# Fitting a minibinder to a bacterial response regulator

A binder covering a greasy protein surface must displace water and match the shape beneath, while accommodating any polar groups nearby. The site on this bacterial response regulator poses that problem: it presents leucines and phenylalanines, mostly on helices, alongside lysines and other polar residues.

Target sequence: MIRIGIVDELKLFRKGFSLLLSQLEEIEVVFQCSNGIELFKKLKVVDVDIIFLEIKMPIMDGFQIASLLNKNYPNIKVLVLSNYNDSYSIARMFKYNVSGFLTKNIAFSRLKIAIKYVYNNGIYYDNQISRIINQSAENKSITEIIISDKEVEIIKLYAR

Starting minibinder, 89 residues: SLSEKQEEKLLKMINIGNGPDYTDEELEKLLSDDDDDGLDVSYRELYSFLKFAYNLKKENMTESKKKNYQRLLSALQKKVEEEEEEDDD

Co-folded model of the target and the binder:
């Protein structure tokens, strides 16, 4: 039973995505949170394997949440699920050791694969995300501003 | 949290590609915010979520069921436009 948390500011997305995931036999949604404050309260009392994380949220955005999860809960797998997928955003998330980056255009067959792969300590990137990462590496001025050489090595290790 | 009736309504929308084709009247009733089963969310939020659900499920739909779902999304987009015009007042 894979335990999943959902973090997204939009009420209907959290509840509707939970209903969609409930159609999968191996998955249990153990919490839904609208912001980082609520999330970190839940993490004190609820165990979770994978967090689906939106980037755009008020007050504490997905980058700040991913940074804190990496520091304080490094064993929790983070799957970013957002259409906010420019190369800068992808590079920042990989700096925080997220286990995957998905867009909201993903098909159910691919979503199921991503969940199982990440649960088994894999890193999931679709071809579009891999292409964006490669273009950022060729454009060193953007990458150098945001990502150190050490952080680039971390991203290459997680990019397959 | 959603009531049982609200969850049932949301599931009908999510699964619109799995059943028989809906008439325009049935789509309008499904989107209406009547009685006990209203979802209490903006039409923009509902549109955003149902578009996400469509993208998840469309690879397993026939072309007829895709068109039925797209009719739902189009009807909802019109309600979003109407809602945003009212909010400008």
């Amino acid at each position: 039973m894979i335990r999943i948390g959902i973090v997204d500011e939009l009420k209907l997305f959290r509840k509707g995505f939970s209903l969609l995931l409930s159609q999968l036999e191996e998955i249990e949604v153990v919490f839904q949170c609208s912001n980082g404050i609520e999330l970190f309260k839940k993490l004190k009392v609820v165990d979770v394997d994978i967090i689906f994380l939106e980037i755009k949220m008020p007050i504490m955005d997905g980058f700040q949440i991913a940074s804190l999860l990496n520091k304080n809960y490094p064993n929790i797998k983070v799957l970013v699920l957002s259409n906010y997928n420019d190369s800068y955003s992808i590079a920042r998330m990989f700096k925080y050791n997220v286990s995957g980056f998905l867009t909201k255009n993903i098909a159910f067959s691919r979503l199921k694969i991503a969940i199982k792969y990440v649960y088994n300590n894999g890193i999931y990137y679709d071809n579009q995300i891999s292409r964006i990462i490669n273009q950022s590496a060729e454009n060193k001025s953007i990458t150098e501003i945001i990502i150190s050489d050490k952080e680039v090595e971390i991203i290459k290790l997680y990019a397959r | 949290s959603l009531s049982e009736k609200q969850e049932e309504k949301l599931l009908k929308m999510i699964n619109i590609g799995n059943g028989p084709d809906y008439t325009d009247e049935e789509l309008e009733k499904l989107l209406s915010d009547d009685d006990d089963d209203g979802l209490d969310v903006s039409y923009r939020e509902l549109y955003s979520f149902l578009k996400f659900a469509y993208n998840l499920k469309k690879e397993n739909m026939t072309e007829s069921k895709k068109k039925n779902y797209q009719r739902l999304l189009s009807a909802l987009q019109k309600k979003v436009e109407e809602e945003e015009e009212e909010d400008d007042d």

All structures here are computer models, and every effect on binding is predicted from them rather than measured. Each round makes one mutation in the reference, the best design so far.

## Round 1: Phe52Tyr

Phe52, in binder helix 3, nestles among target Phe13, Phe17, Leu20, Leu81 and Lys104. Tyrosine is predicted to diminish binding greatly. No reliable complex emerges, possibly because the added hydroxyl is costly to bury among largely nonpolar neighbors.

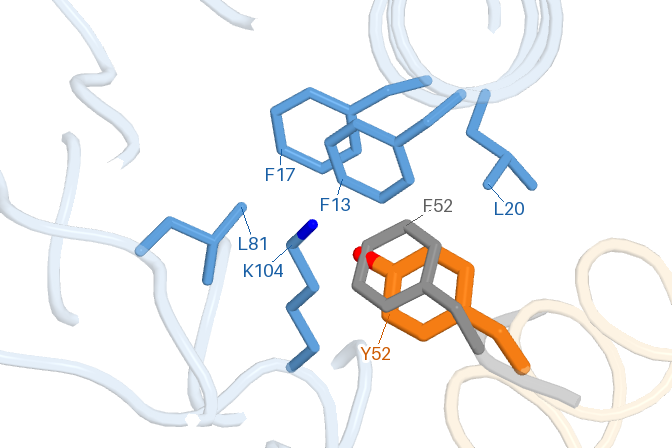
Phe52Tyr is shown with the old side chain gray, the new one orange, and target Phe13, Phe17, Leu20, Leu81 and Lys104 blue. Each close-up shows one of several predicted models, with close polar atoms joined by dashes; some don't hold up in repeat predictions, and the text doesn't count them.

## Round 2: Phe49Tyr

One helical turn away, binder Phe49 covers target Leu12, Phe13, Gly16 and Leu20. The mutation is computed to be unfavorable. Tyrosine hydrogen-bonds to the Gly16 backbone but leaves Leu20, while binder Leu10 loses target Leu19. The new bond apparently cannot repay the lost packing.

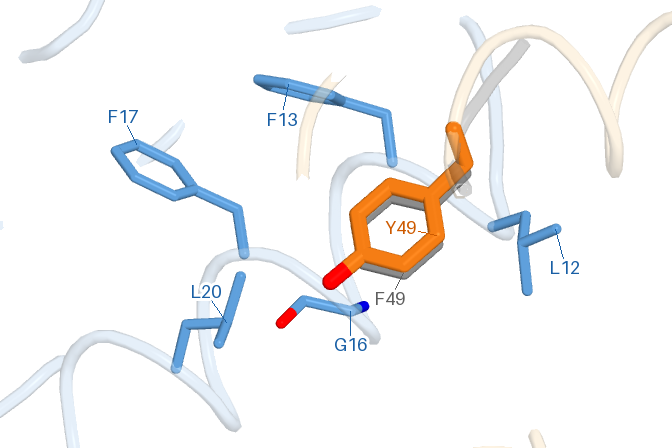
Phe49Tyr is shown with target Leu12, Phe13, Gly16 and Leu20.

## Round 3: Phe49Lys

Lysine now replaces the same ring over target Leu12, Phe13, Gly16 and Leu20. A large predicted loss follows. The binder cannot be placed with confidence; a charge probably suits this hydrophobic patch even less than a hydroxyl does.

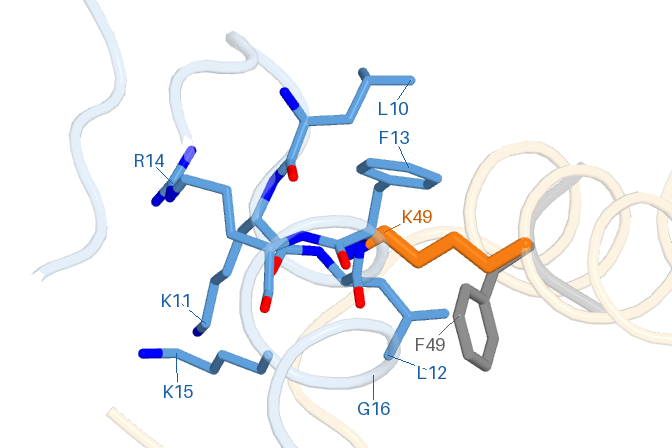
Phe49Lys is overlaid on the reference pose near target Leu12, Phe13 and Gly16.

## Round 4: Leu56Ser

Leu56, in binder helix 3, touches target Ile106, Phe108 and Leu111 and shares a backbone hydrogen bond with Phe108. The serine variant is expected to be a weaker binder. It keeps both interactions with Phe108, but seems too short to reach Ile106 and Leu111.

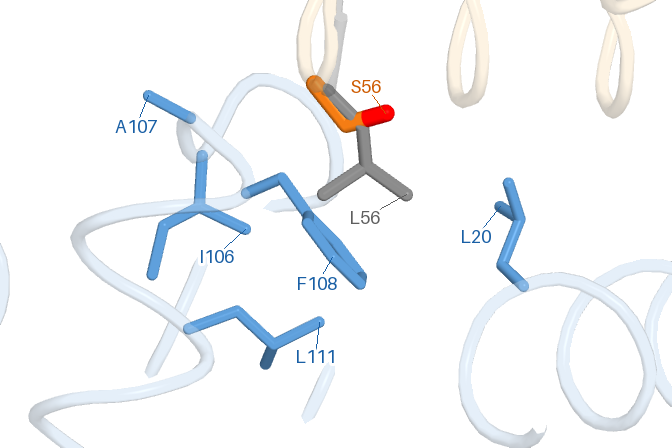
Leu56Ser appears beside target Ile106, Phe108 and Leu111.

## Round 5: Leu10Gln

In helix 1, binder Leu10 rests against target Leu12 and Leu19. Glutamine is computed to be strongly unfavorable. Modelling yields no dependable binding arrangement, suggesting that a polar amide disrupts this cluster of leucines.

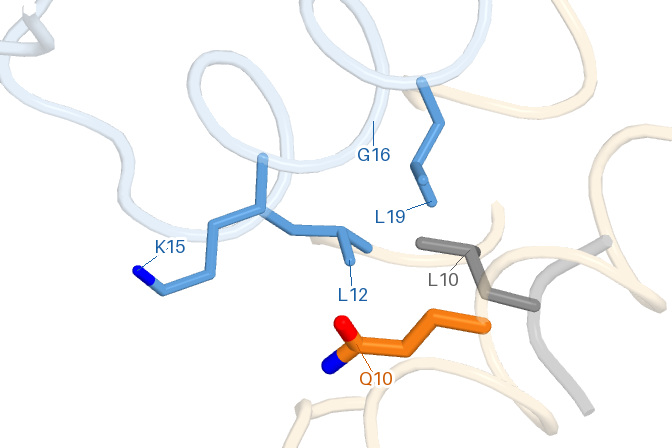
Leu10Gln is overlaid on the reference pose near target Leu12 and Leu19.

## Round 6: Glu45Asp

Glu45, in binder helix 3, lies against target Leu12. Shortening it leaves predicted binding about the same, and the starting design remains the reference. Aspartate only grazes Leu12, so that contact probably contributes little.

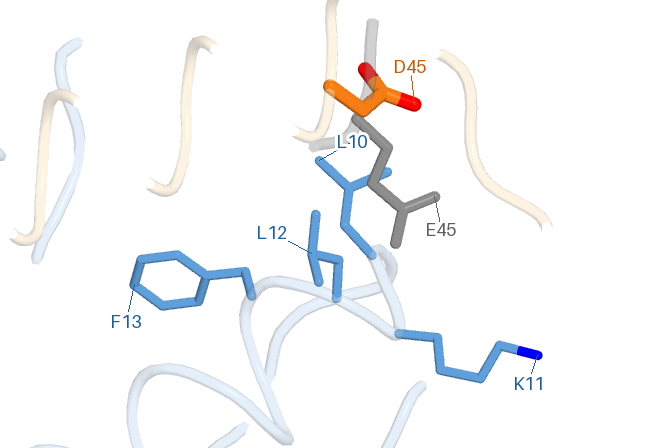
Glu45Asp is shown with target Leu10, Lys11, Leu12 and Phe13.

## Round 7: Lys57Gln

Binder Lys57, also in helix 3, leans on target Leu20. Glutamine is predicted to boost binding, and this variant becomes the reference. It touches the same leucine, so the contacts do not explain the gain. Removing a positive charge near a hydrophobic surface may help.

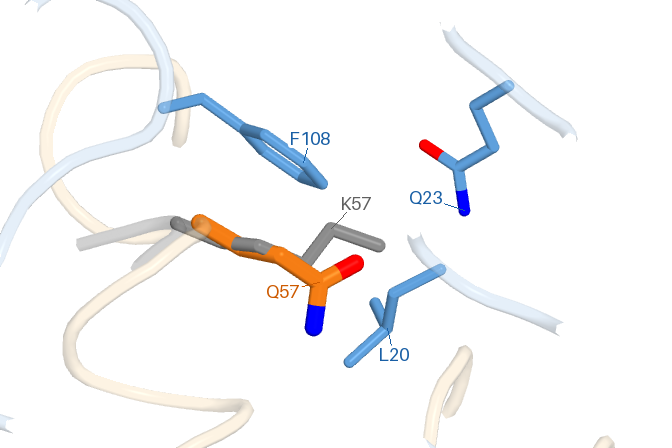
Lys57Gln appears beside target Leu20, Gln23 and Phe108.

## Round 8: Leu2Tyr

In the reference, Leu2 of the binder's N-terminal loop contacts target Lys11 and Lys15. Tyrosine is computed to be favorable and is carried forward with Gln57. It retains both lysines and adds target Leu12, plausibly because its ring covers more surface. Elsewhere, binder Ile14 gains target Leu19, while binder Glu45 loses a hydrogen bond to the Leu12 backbone.

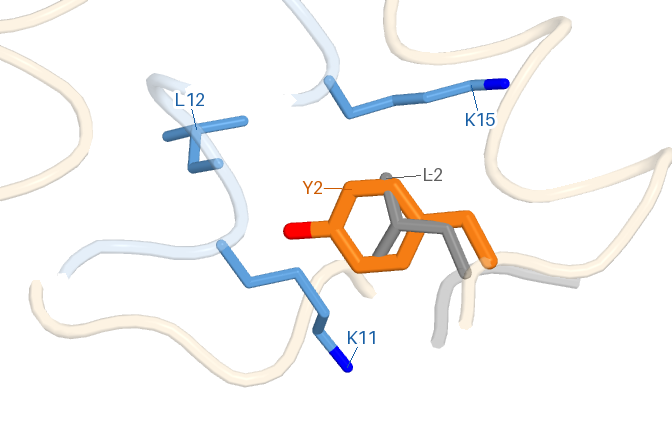
Leu2Tyr is shown with target Lys11, Leu12 and Lys15.

## Round 9: Leu56Trp

Binder Leu56 now contacts target Leu20, Ile106, Ala107, Phe108 and Leu111. With tryptophan, the design is expected to be a much weaker binder. The backbone hydrogen bond survives, and the ring reaches target Phe17 and Leu21 but gives up Ile106 and Ala107. Binder Phe52 gains Leu20, while binder Gln57 loses Phe108. The extra bulk probably distorts the fit against the target loop.

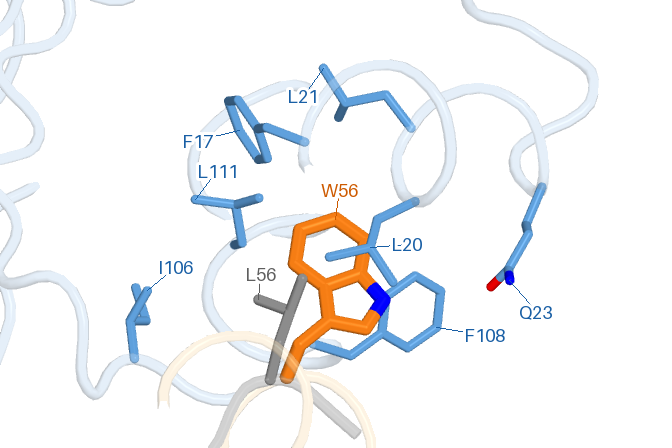
Leu56Trp appears among target Phe17, Leu20, Leu21, Ile106, Phe108 and Leu111.

## Round 10: Asn18Lys

Asn18, in a binder loop, has no lasting contact with the target. Lysine is computed to be roughly neutral and is not kept. It merely brushes target Gln23, probably too lightly to matter.

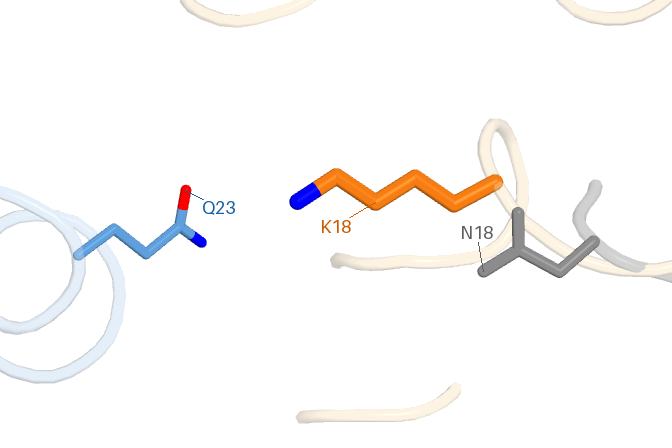
Asn18Lys is shown near target Gln23.

## Round 11: Gln57Glu

In the current reference, binder Gln57 lies against target Leu20 and Phe108. Glutamate brings a predicted loss. It keeps both contacts and hydrogen-bonds to target Gln23, but binder Leu56 loses target Ala107. Since glutamine outperforms both lysine and glutamate, this position may prefer an uncharged side chain.

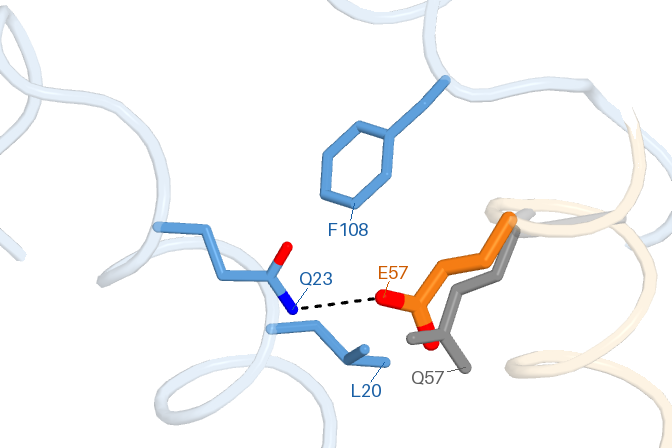
Gln57Glu appears beside target Leu20, Gln23 and Phe108.

## Round 12: Leu56Ala

Alanine truncates the binder leucine that spans target Leu20, Ile106, Ala107, Phe108 and Leu111. This is predicted to diminish binding. Only the backbone hydrogen bond remains at this position; binder Gln57 also loses Phe108, although binder Phe52 gains Leu20. Taken with serine and tryptophan, alanine suggests a need for a medium-sized hydrophobic group.

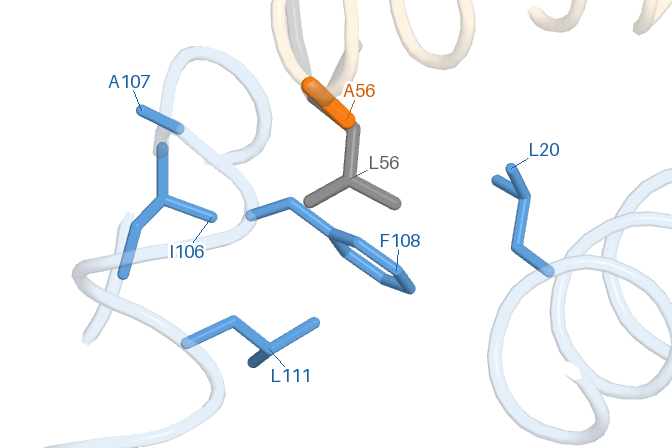
Leu56Ala is shown with target Leu20, Ile106, Ala107, Phe108 and Leu111.

## Round 13: Lys29Arg

Lys29, in binder helix 2, makes no persistent target contact. Predicted binding is essentially unchanged, so lysine stays. Arginine also sits outside the interface and carries the same charge, which likely explains the result.

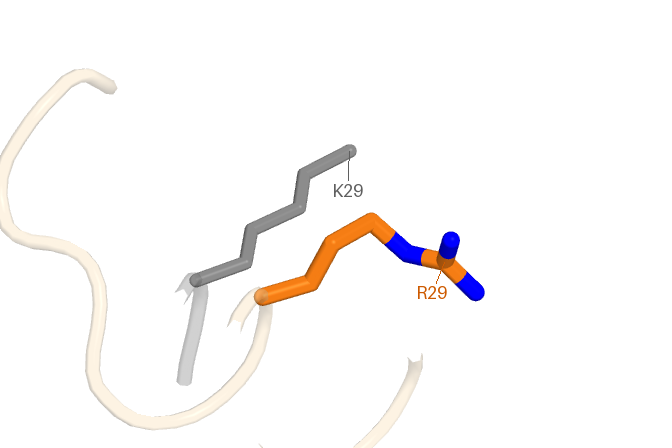
Lys29Arg is shown with no target residue close enough to draw.

## Round 14: Gly38Ala

Gly38 occupies a binder loop away from the target. Alanine produces no clear predicted gain or loss, and the reference stands. The added methyl finds no target partner and seems to be tolerated by the loop.

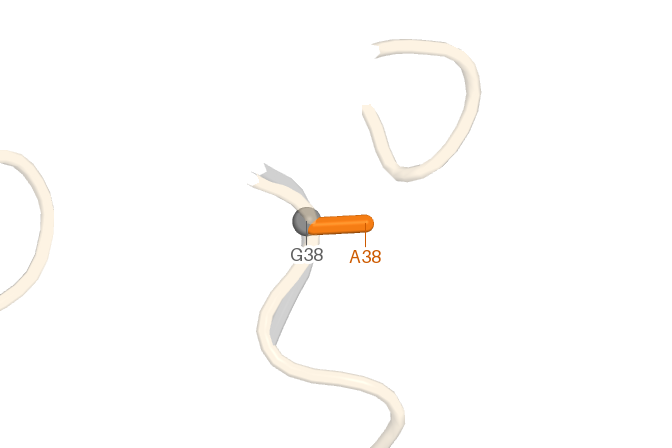
Gly38Ala appears with no target residue within drawing range.

## Round 15: Leu46Met

Leu46, in binder helix 3, presses against target Leu12. The methionine variant is expected to bind about equally well and is not adopted. Its similarly sized nonpolar chain keeps Leu12, apparently doing the same job. Binder Glu45 regains its hydrogen bond to the Leu12 backbone, while binder Leu56 loses target Ala107.

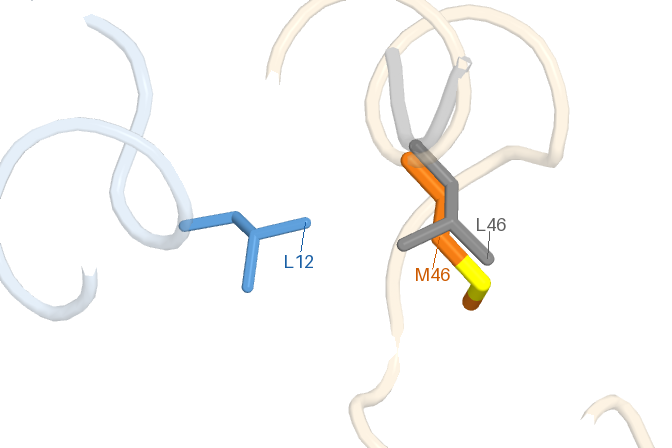
Leu46Met is shown beside target Leu12.

## Round 16: Leu11Arg

Binder Leu11, in helix 1, meets target Leu19. The computed effect of arginine is negligible, and leucine is retained. Arginine only skims Leu19, and binder Glu7 loses its packing and salt bridge with target Lys15. These interactions may be exposed enough to water to count for little.

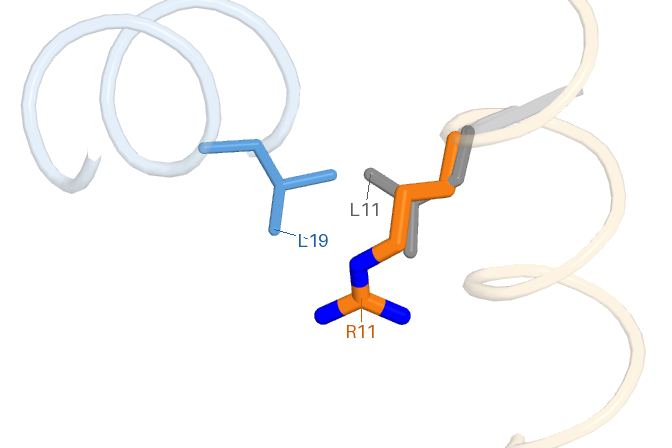
Leu11Arg appears near target Leu19.

## Round 17: Glu45Phe

Binder Glu45 contacts target Leu10 and Leu12 in the reference. Phenylalanine is computed to be highly unfavorable. Its ring makes only glancing contact with either leucine. Because aspartate loosens packing without a similar penalty, the likelier cause is the ring's bulk or the missing negative charge.

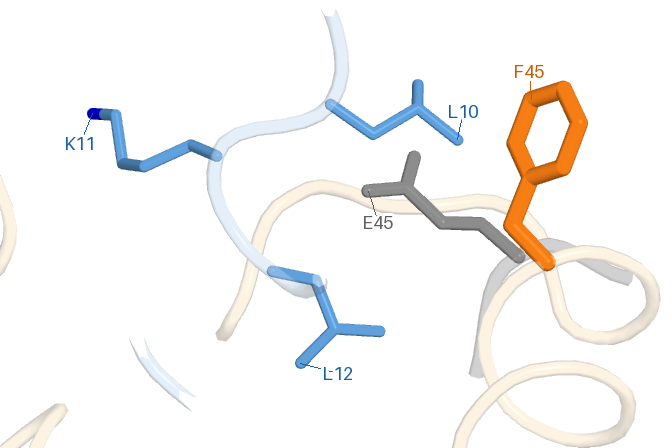
Glu45Phe is shown with target Leu10, Lys11 and Leu12.

## What this target wants from a binder

The best design combines Leu2Tyr and Lys57Gln. It has a confidently modelled interface and is expected to be a much stronger binder than the starting design.

Final sequence: SYSEKQEEKLLKMINIGNGPDYTDEELEKLLSDDDDDGLDVSYRELYSFLKFAYNLQKENMTESKKKNYQRLLSALQKKVEEEEEEDDD

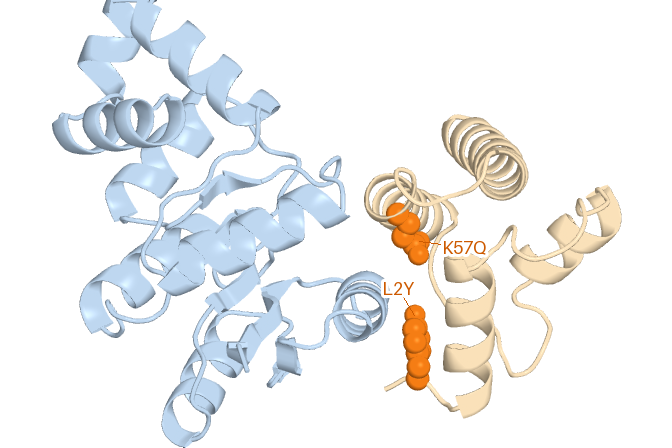
The whole final complex shows the target in pale blue and the binder in pale orange, with the Leu2Tyr and Lys57Gln side chains as orange spheres.

The predictions favor a hydrophobic core built from binder Leu10, Phe49, Phe52 and Leu56. Leu10 bridges target Leu12 and Leu19, the two unmodified phenyl rings cover the surface around target Phe13, and Leu56 supplies a medium-sized nonpolar group and a backbone hydrogen bond at target Phe108. Around this core, they favor tyrosine at binder position 2, neutral glutamine at 57 and an acidic residue at 45. Binder positions 11, 18, 29, 38 and 46 each tolerate the one alternative tried.

The changes to avoid, by the same predictions, are polar or charged groups in the core, a much smaller or larger side chain at 56, a charge at 57 and phenylalanine at 45. In the cases seen here, a new hydrogen bond does not make up for disturbed hydrophobic packing.